The target is a TetR/AcrR family transcriptional regulator from Neptunomonas, the repressor of the nem operon. Its binding site is mostly helical, with a hydrophobic patch set among many glutamates.

Target sequence: MNQGRRPEHSRQQVLEKGMELFNQQGYHGTGLTAILKACQVSKGSFYNFFGSKEEFAVEIIDHYHSIECERWEVEFSKLNCPQFEKMRVMLEREIQEFESEKEHFGCLIANLSGELGNASHAFKEAIRRSTSDVLQAIEKDFQQCQVDGDLRNDLSAQQLAHLFWDSWQGALLRMKVESSTAPLRELLDLYWNHILPPLNGKKTHV

Starting minibinder, 72 residues: DKKIYLIFFRLFFMRKARRAKRLVPEEDREKVLEEVREVYRVLALLKGFSEEETDRVLDSFSAEARKILYSS

Predicted structure:
């Protein structure tokens, strides 16, 4: 049964709803039928818009990631403090975002990463690209913090970035299991107060 | 083309409004809304939207966000 189709408007509605459902229920937990029903679009129209559920998910992942990275940069650039503290402020804001949405624990990319076991190659590759971009961005930020003398310099920025990212993923998982942001807040405090600063409390230059 | 960015901007803008309704005291919500508006203004201009189109779109987003912020 064909329901009130308007090409640009219907596509926008499907993208918005699909993103919400994927974040709430995951990729495998979100059936195509549920998306079509929620948006009142035909299966034919969906395939004309996106090609497949997989391509639809890849489009959501890529645009979500791109826009969130740009938002981060804009917000980051508006802060008036040393770069090391800018990062802490931004991460505190991310934790507050998690706290404000009880139905959406964690970030979309982290949630979808947990579903990679049965995911298609295109889906896994989209996640891999997003993860690589984030790791490189953290590394660059940590390199600048080492230049500023605010970050320990006995380990490389890459090593610290990977350690922090992996720790953050573990804390995101615990947040979901415990229904609490405490793991993220404890991790942030541990890293910024004890793990990342220069040893012996002295500011150093790289 | 660039219209896809408006889809995601709207989605994220409304997420910020819902966060503010939950976590921000009522007297501070307009200030937060203006801060959010400025972030998405910069993003829209970076994506090549004109200032006129950007203002029109963000006025629409702000109106929708206020419905969220001040609903019971």
């Amino acid at each position: 049964m064909n329901q009130g189709r308007r090409p640009e408007h219907s596509r926008q509605q499907v993208l918005e709803k699909g993103m919400e459902l994927f974040n709430q229920q995951g990729y495998h937990g979100t059936g195509l039928t549920a998306i079509l029903k929620a948006c009142q679009v035909s299966k034919g129209s969906f395939y004309n818009f996106f090609g497949s559920k997989e391509e639809f998910a890849v489009e959501i992942i890529d645009h979500y990631h791109s826009i969130e990275c740009e938002r981060w940069e804009v917000e980051f650039s508006k802060l008036n403090c040393p770069q090391f503290e800018k990062m802490r402020v931004m991460l505190e804001r991310e934790i507050q975002e998690f706290e404000s949405e009880k139905e959406h624990f964690g970030c979309l990319i982290a949630n979808l990463s947990g579903e990679l076991g049965n995911a298609s190659h295109a889906f896994k590759e989209a996640i891999r690209r997003s993860t690589s971009d984030v790791l490189q961005a953290i590394e660059k930020d940590f390199q600048q913090c080492q230049v500023d003398g605010d970050l320990r310099n006995d380990l490389s920025a890459q090593q610290l970035a990977h350690l922090f990212w992996d720790s953050w993923q573990g804390a995101l998982l615990r947040m979901k299991v415990e229904s609490s942001t405490a793991p993220l807040r404890e991790l942030l405090d541990l890293y910024w107060n004890h793990i990342l600063p220069p040893l012996n409390g002295k500011k150093t230059h790289v | 083309d660039k219209k896809i960015y408006l889809i995601f901007f709207r989605l994220f803008f409304m997420r910020k409004a819902r966060r503010a309704k939950r976590l921000v005291p009522e007297e501070d919500r307009e200030k937060v809304l203006e801060e959010v508006r400025e972030v998405y203004r910069v993003l829209a201009l970076l994506k090549g939207f004109s200032e006129e189109e950007t203002d029109r779109v963000l006025d629409s987003f702000s109106a929708e966000a206020r419905k969220i912020l001040y609903s019971s």

The binder's first helix lays F8 and F12 on the patch around target M19, Y64 and I67, while its second helix meets target E70, R71 and V74. Every structure and change in binding here is computed, not measured. Each round mutates the baseline, the best design so far.

When K16Q is modeled in round 1, the complex is stabilized, and the variant becomes the baseline. On the first helix, K16 forms a salt bridge with target E97 but sits near the positive target R71. Glutamine hydrogen-bonds to E97 without that repulsion, which probably helps. Binder R15 and R18 also gain salt bridges, while R19 loses one.

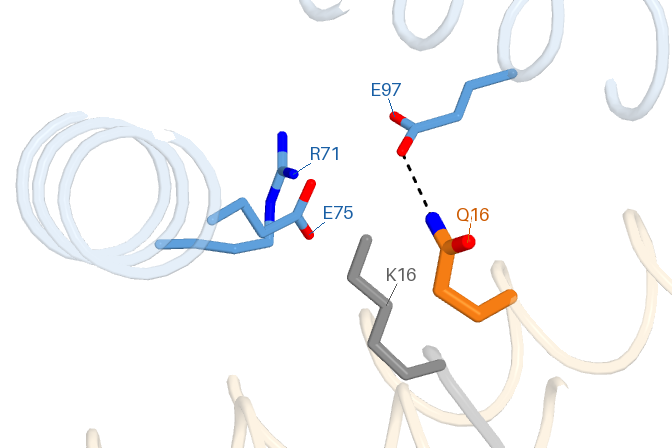
K16Q near target R71, E75 and E97, with the old side chain gray, the new one orange and target residues blue. Dashes in these pictures mark polar contacts in a single prediction; the text counts only contacts that most of the models share.

Round 2 tries F12Y, and predicted affinity falls far below the baseline. Binder F12 rests against target Y64, I67 and E68. The variant cannot be placed reliably, so its contacts are unknown, but a hydroxyl may be costly to bury here.

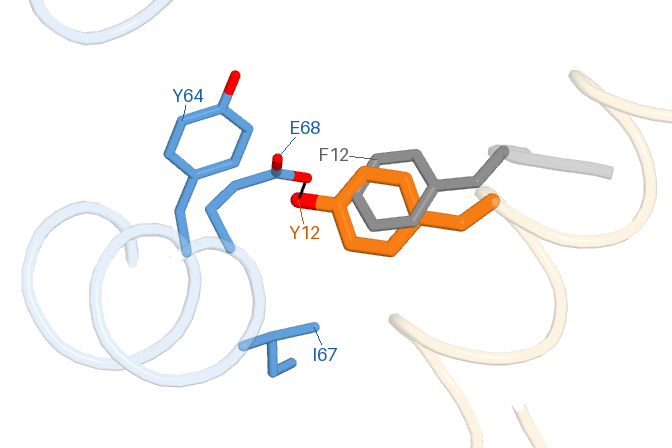
F12Y with target Y64, I67 and E68.

In round 3, I read D1N/L11Y/R15Y as a large predicted loss for binding. In the baseline, D1 grazes target Q12, L11 contacts target M19 and N23, and R15 bonds with target Y64, E68 and E97. Losing the arginine's charge pairing is a plausible cause, but with no dependable structure for this triple mutant, that remains a guess.

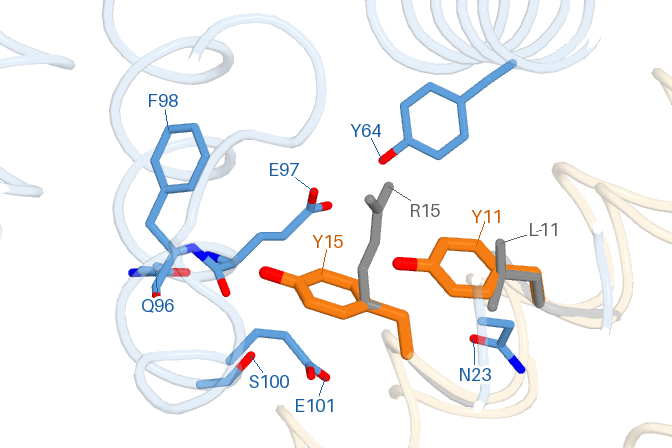
R15Y and L11Y laid onto the earlier pose, with target N23, Y64, E97 and E101.

Round 4 brings L11H/R22H/V42I, whose predicted binding strength is higher than the baseline's, so all three carry forward. H11 keeps the contact with target M19, and I42 the one with target V74. H22 still lies against target S100 but drops the arginine's repulsion with target K102. That relief may explain the gain, though it is not tested alone.

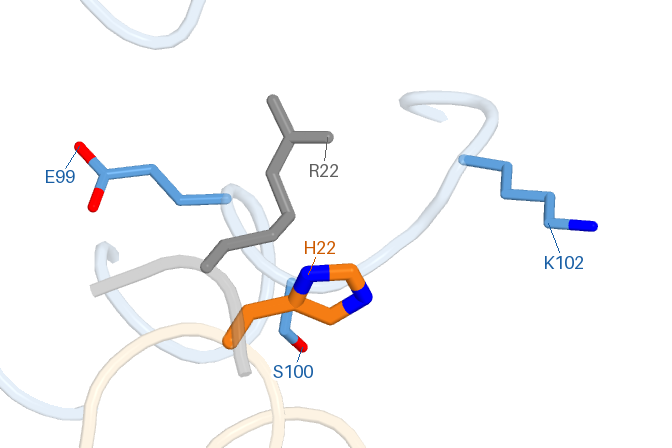
R22H beside target E99, S100 and K102.

When R18N/R19N/I42W is modeled in round 5, the complex is greatly destabilized. N18 loses the salt bridge to target E101, and N19 hydrogen-bonds to target S100 instead of Q96. On the second helix, W42 reaches target K78 as well as V74. Short, neutral asparagines probably serve this acidic edge less well than arginines, although the bulky tryptophan could share the blame.

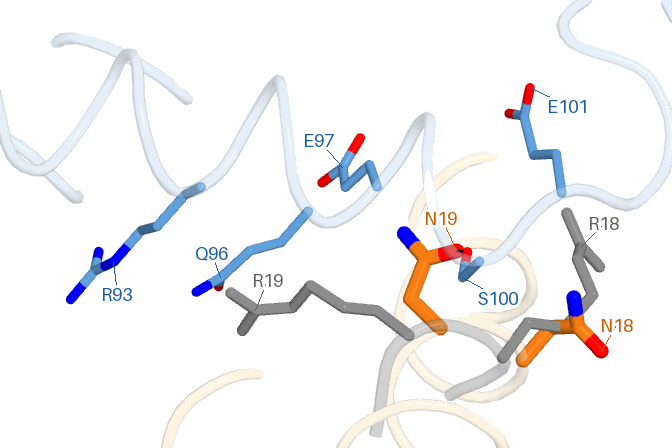
R18N and R19N with target Q96, E97, S100 and E101.

For R10H/R15Y/R56V in round 6, predicted affinity is sharply diminished. The baseline pairs R10 with target E16 and R15 with target E97, while R56, on the third helix, has no lasting contact. The variant has no trustworthy placement. R15Y now features in two large losses, which casts suspicion on it without isolating it.

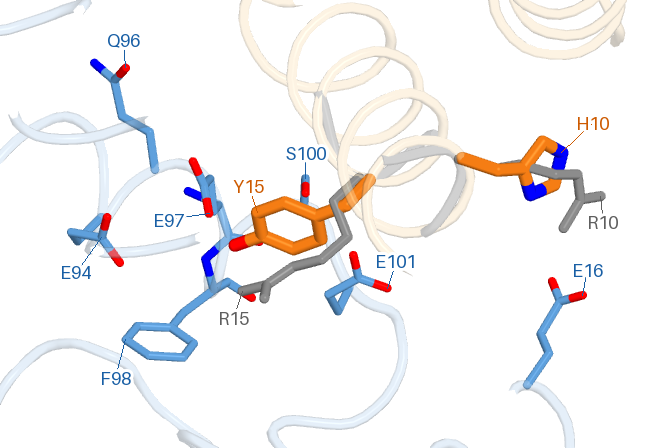
R10H and R15Y laid onto the earlier pose, with target E16, E97 and E101.

Round 7 is Q16R/L23Q/E64K, which I see as a non-event for predicted binding, so the baseline stays. R16 trades the hydrogen bond to target E97 for a salt bridge with E75, but revives the repulsion with target R71. Q23 hydrogen-bonds to the backbone of target Q96, and binder position 64 stays out of contact. The gains and costs may simply cancel.

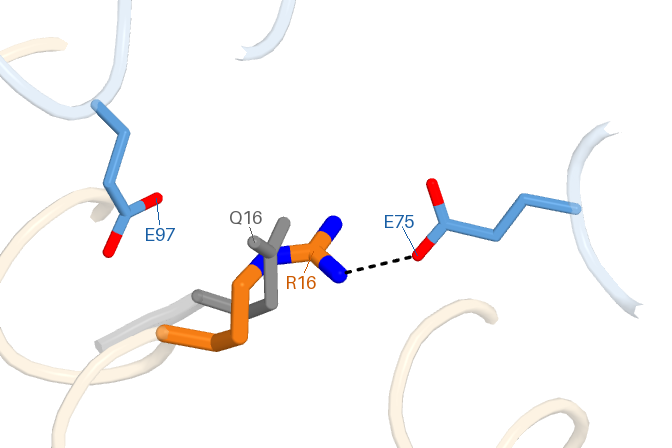
Q16R with target E75 and E97.

In round 8, modeled binding for I7L/H22F is weaker than for the baseline. L7 contacts target L15 and E16 where isoleucine meets Q12 and E16, and F22 touches target E99 in addition to S100. These contacts do not explain the loss.

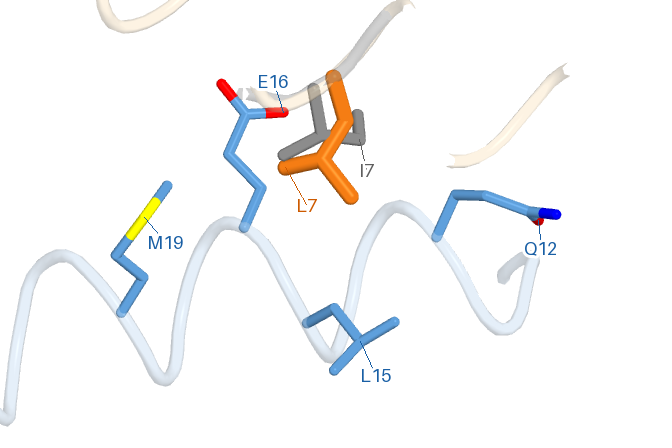
I7L among target Q12, L15, E16 and M19.

Modeling V24A/L46R in round 9 stabilizes the complex, and both mutations are kept. Loop position 24 has no steady target contact before or after. On the second helix, R46 replaces an unengaged leucine and forms a salt bridge with target E73. This extension of the interface is the likelier source of the gain, though binder Q16 also switches its hydrogen bond from target E97 to E75.

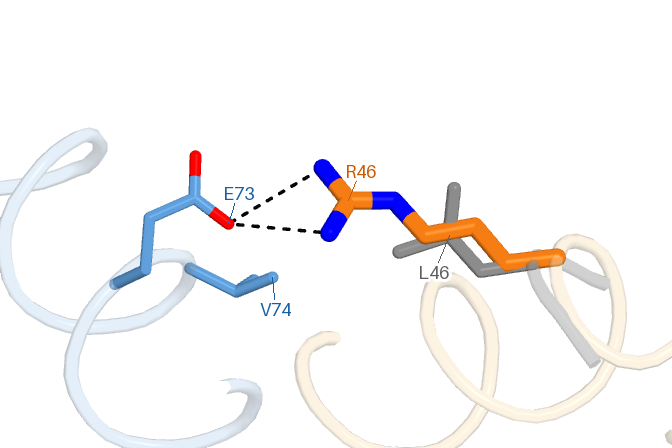
L46R beside target E73 and V74.

With F12Y/L43I in round 10, predicted affinity drops below the baseline. I43 meets target E70 and R71 just as leucine does. Y12 keeps the phenylalanine's neighbors and adds hydrogen bonds to target E68 and the Y64 backbone. Given round 2, tyrosine is the main suspect: new hydrogen bonds need not repay the cost of stripping water from polar groups.

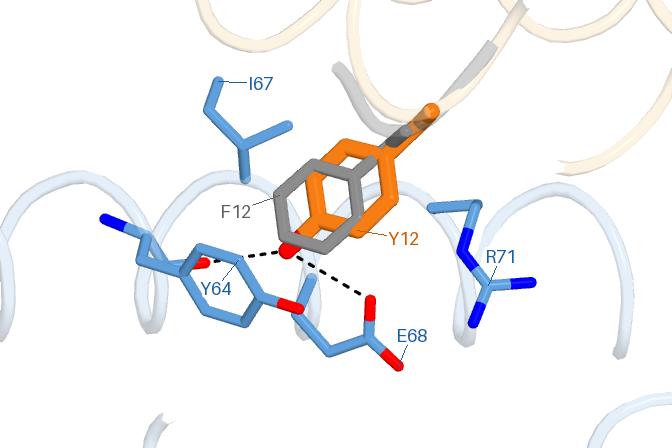
F12Y with target Y64, I67, E68 and R71.

I take round 11, D1V/Y5Q/R10E, as a predicted loss for binding. None of the new residues holds a steady contact, so the binder gives up Y5's packing against target I67, R10's salt bridge to target E16 and D1's glancing contacts. Placing a glutamate near E16 is probably unhelpful, but its effect cannot be separated from the missing ring.

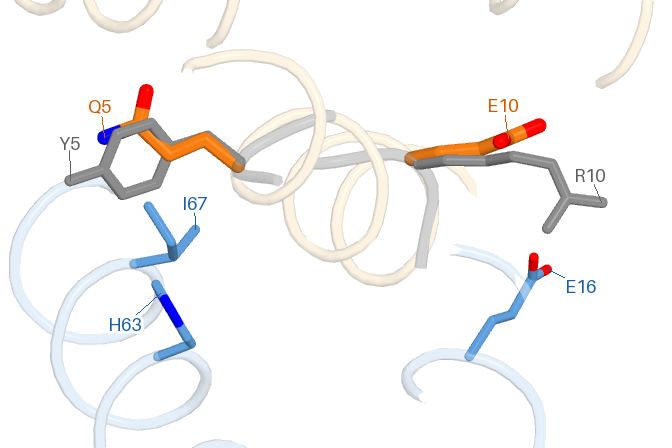
Y5Q and R10E with target E16, H63 and I67.

Round 12 tests I7V, and computed binding seems level with the baseline, which is retained. Valine is one carbon smaller yet still reaches target Q12 and E16, suggesting that the extra carbon contributes little.

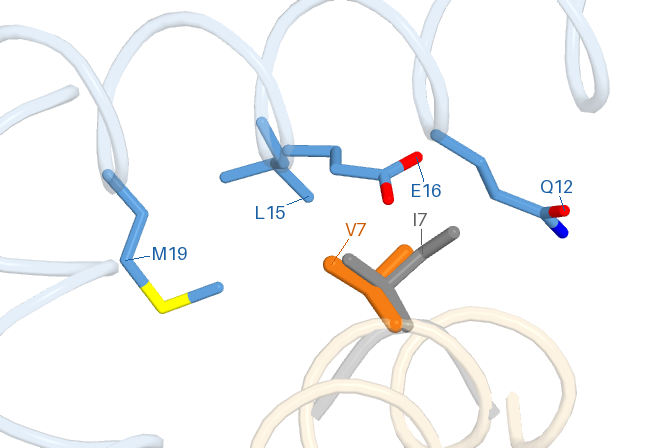
I7V among target Q12, L15, E16 and M19.

When H11F/F12L/E38D is modeled in round 13, stability is essentially unaffected, and nothing is kept. F11 adds target N23 to its contacts with M19 and Y64, while the shorter D38 only brushes target K78. L12 covers the same target residues as F12, so this position may need hydrophobic bulk more than an aromatic ring.

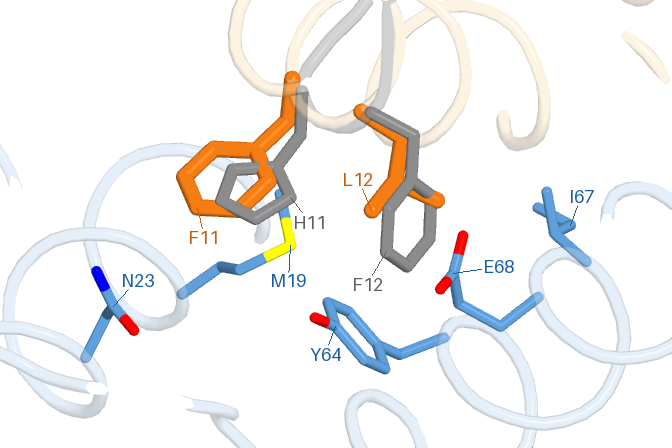
H11F and F12L with target M19, N23, Y64, I67 and E68.

For I4V/I7V/L23V in round 14, predicted affinity improves, giving a new baseline. Position 4 moves from target L15 to H63, V7 picks up L15, and V23 gains contact with target Q96. Binder Q16 and R19 regain hydrogen bonds to target E97 and Q96, respectively. Since I7V alone is neutral, the gain presumably involves the other valines, perhaps through a better seating of the whole helix.

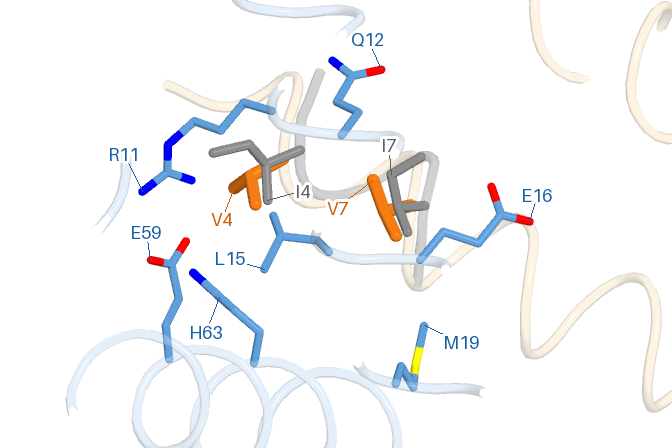
I4V and I7V with target Q12, L15, E16 and H63.

Round 15 is H11Y, to my eye neutral for predicted binding, and histidine stays. Tyrosine keeps the contact with target M19 and adds Y64 without evident benefit. This tolerance suggests that R15Y, more than L11Y, is the trouble in round 3.

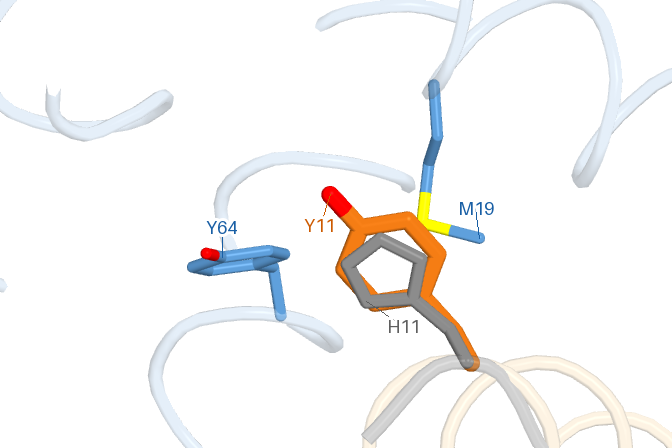
H11Y beside target M19 and Y64.

In round 16, predicted binding strength for F9W/F12M about matches the baseline, so neither is adopted. W9, despite its size, only skims target I67, where F9 packs against it. M12 preserves the contacts with target Y64, I67 and E68, again suggesting that various nonpolar side chains fit there.

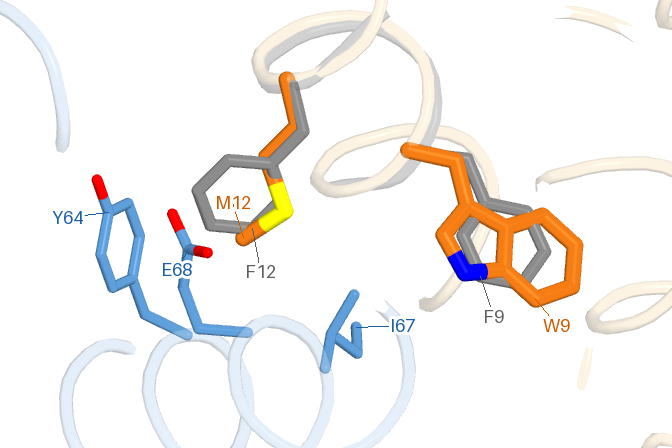
F9W and F12M with target Y64, I67 and E68.

Modeling Y40D/L43H/K47M in round 17 destabilizes the complex. D40 exchanges packing against target R71 for a salt bridge, and H43 shifts from target R71 toward I67. M47 also meets I67, giving up the lysine's bridge to target E70, and binder R46 leaves target E73 for E70. The new charge pairs apparently fail to repay what the second helix loses.

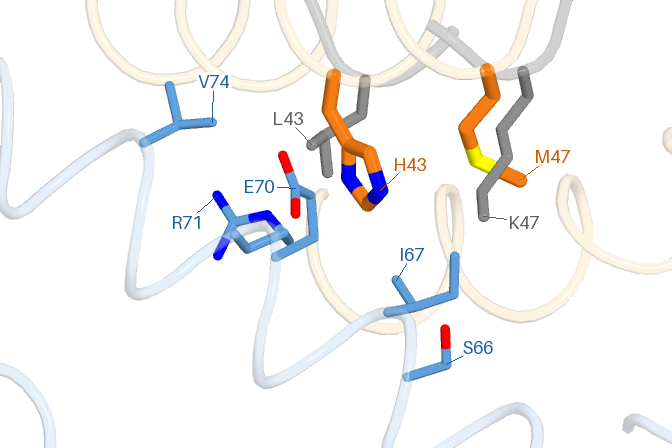
L43H and K47M with target I67, E70, R71 and V74.

The best design overall comes from round 14. It carries I4V/I7V/L11H/K16Q/R22H/L23V/V24A/V42I/L46R, has a confidently modeled interface and is predicted to bind far better than the start.

Final sequence: DKKVYLVFFRHFFMRQARRAKHVAPEEDREKVLEEVREVYRILALRKGFSEEETDRVLDSFSAEARKILYSS

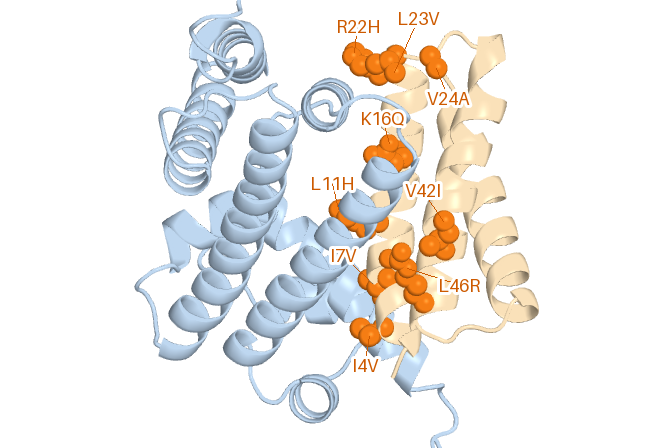
The final complex, with the target pale blue, the binder pale orange and side chains that differ from the start as orange spheres.

The predictions favor a hydrophobic center flanked by well-placed positive charges. Binder Y5, F8, F9 and F12 cover the patch around target M19, H63, Y64 and I67. Position 12 appears to accept phenylalanine, leucine or methionine, while position 11 tolerates several kinds of ring. Valines at 4, 7 and 23 are favored as a set. On the second helix, V39, Y40, I42 and L43 pack along the target stretch from E70 to E75.

Around that center, the models favor long, positive side chains at binder 10, 15, 18, 46 and 47, facing target E16, E97, E101, E73 and E70, respectively, with binder R19 hydrogen-bonding to target Q96. Near target R71 and K102, positive charge shows no advantage, and the favored design uses glutamine at 16 and histidine at 22. The clearest thing to avoid is tyrosine at 12. The predictions also caution against stripping the basic residues that pair with target glutamates, though that evidence comes from combined mutations.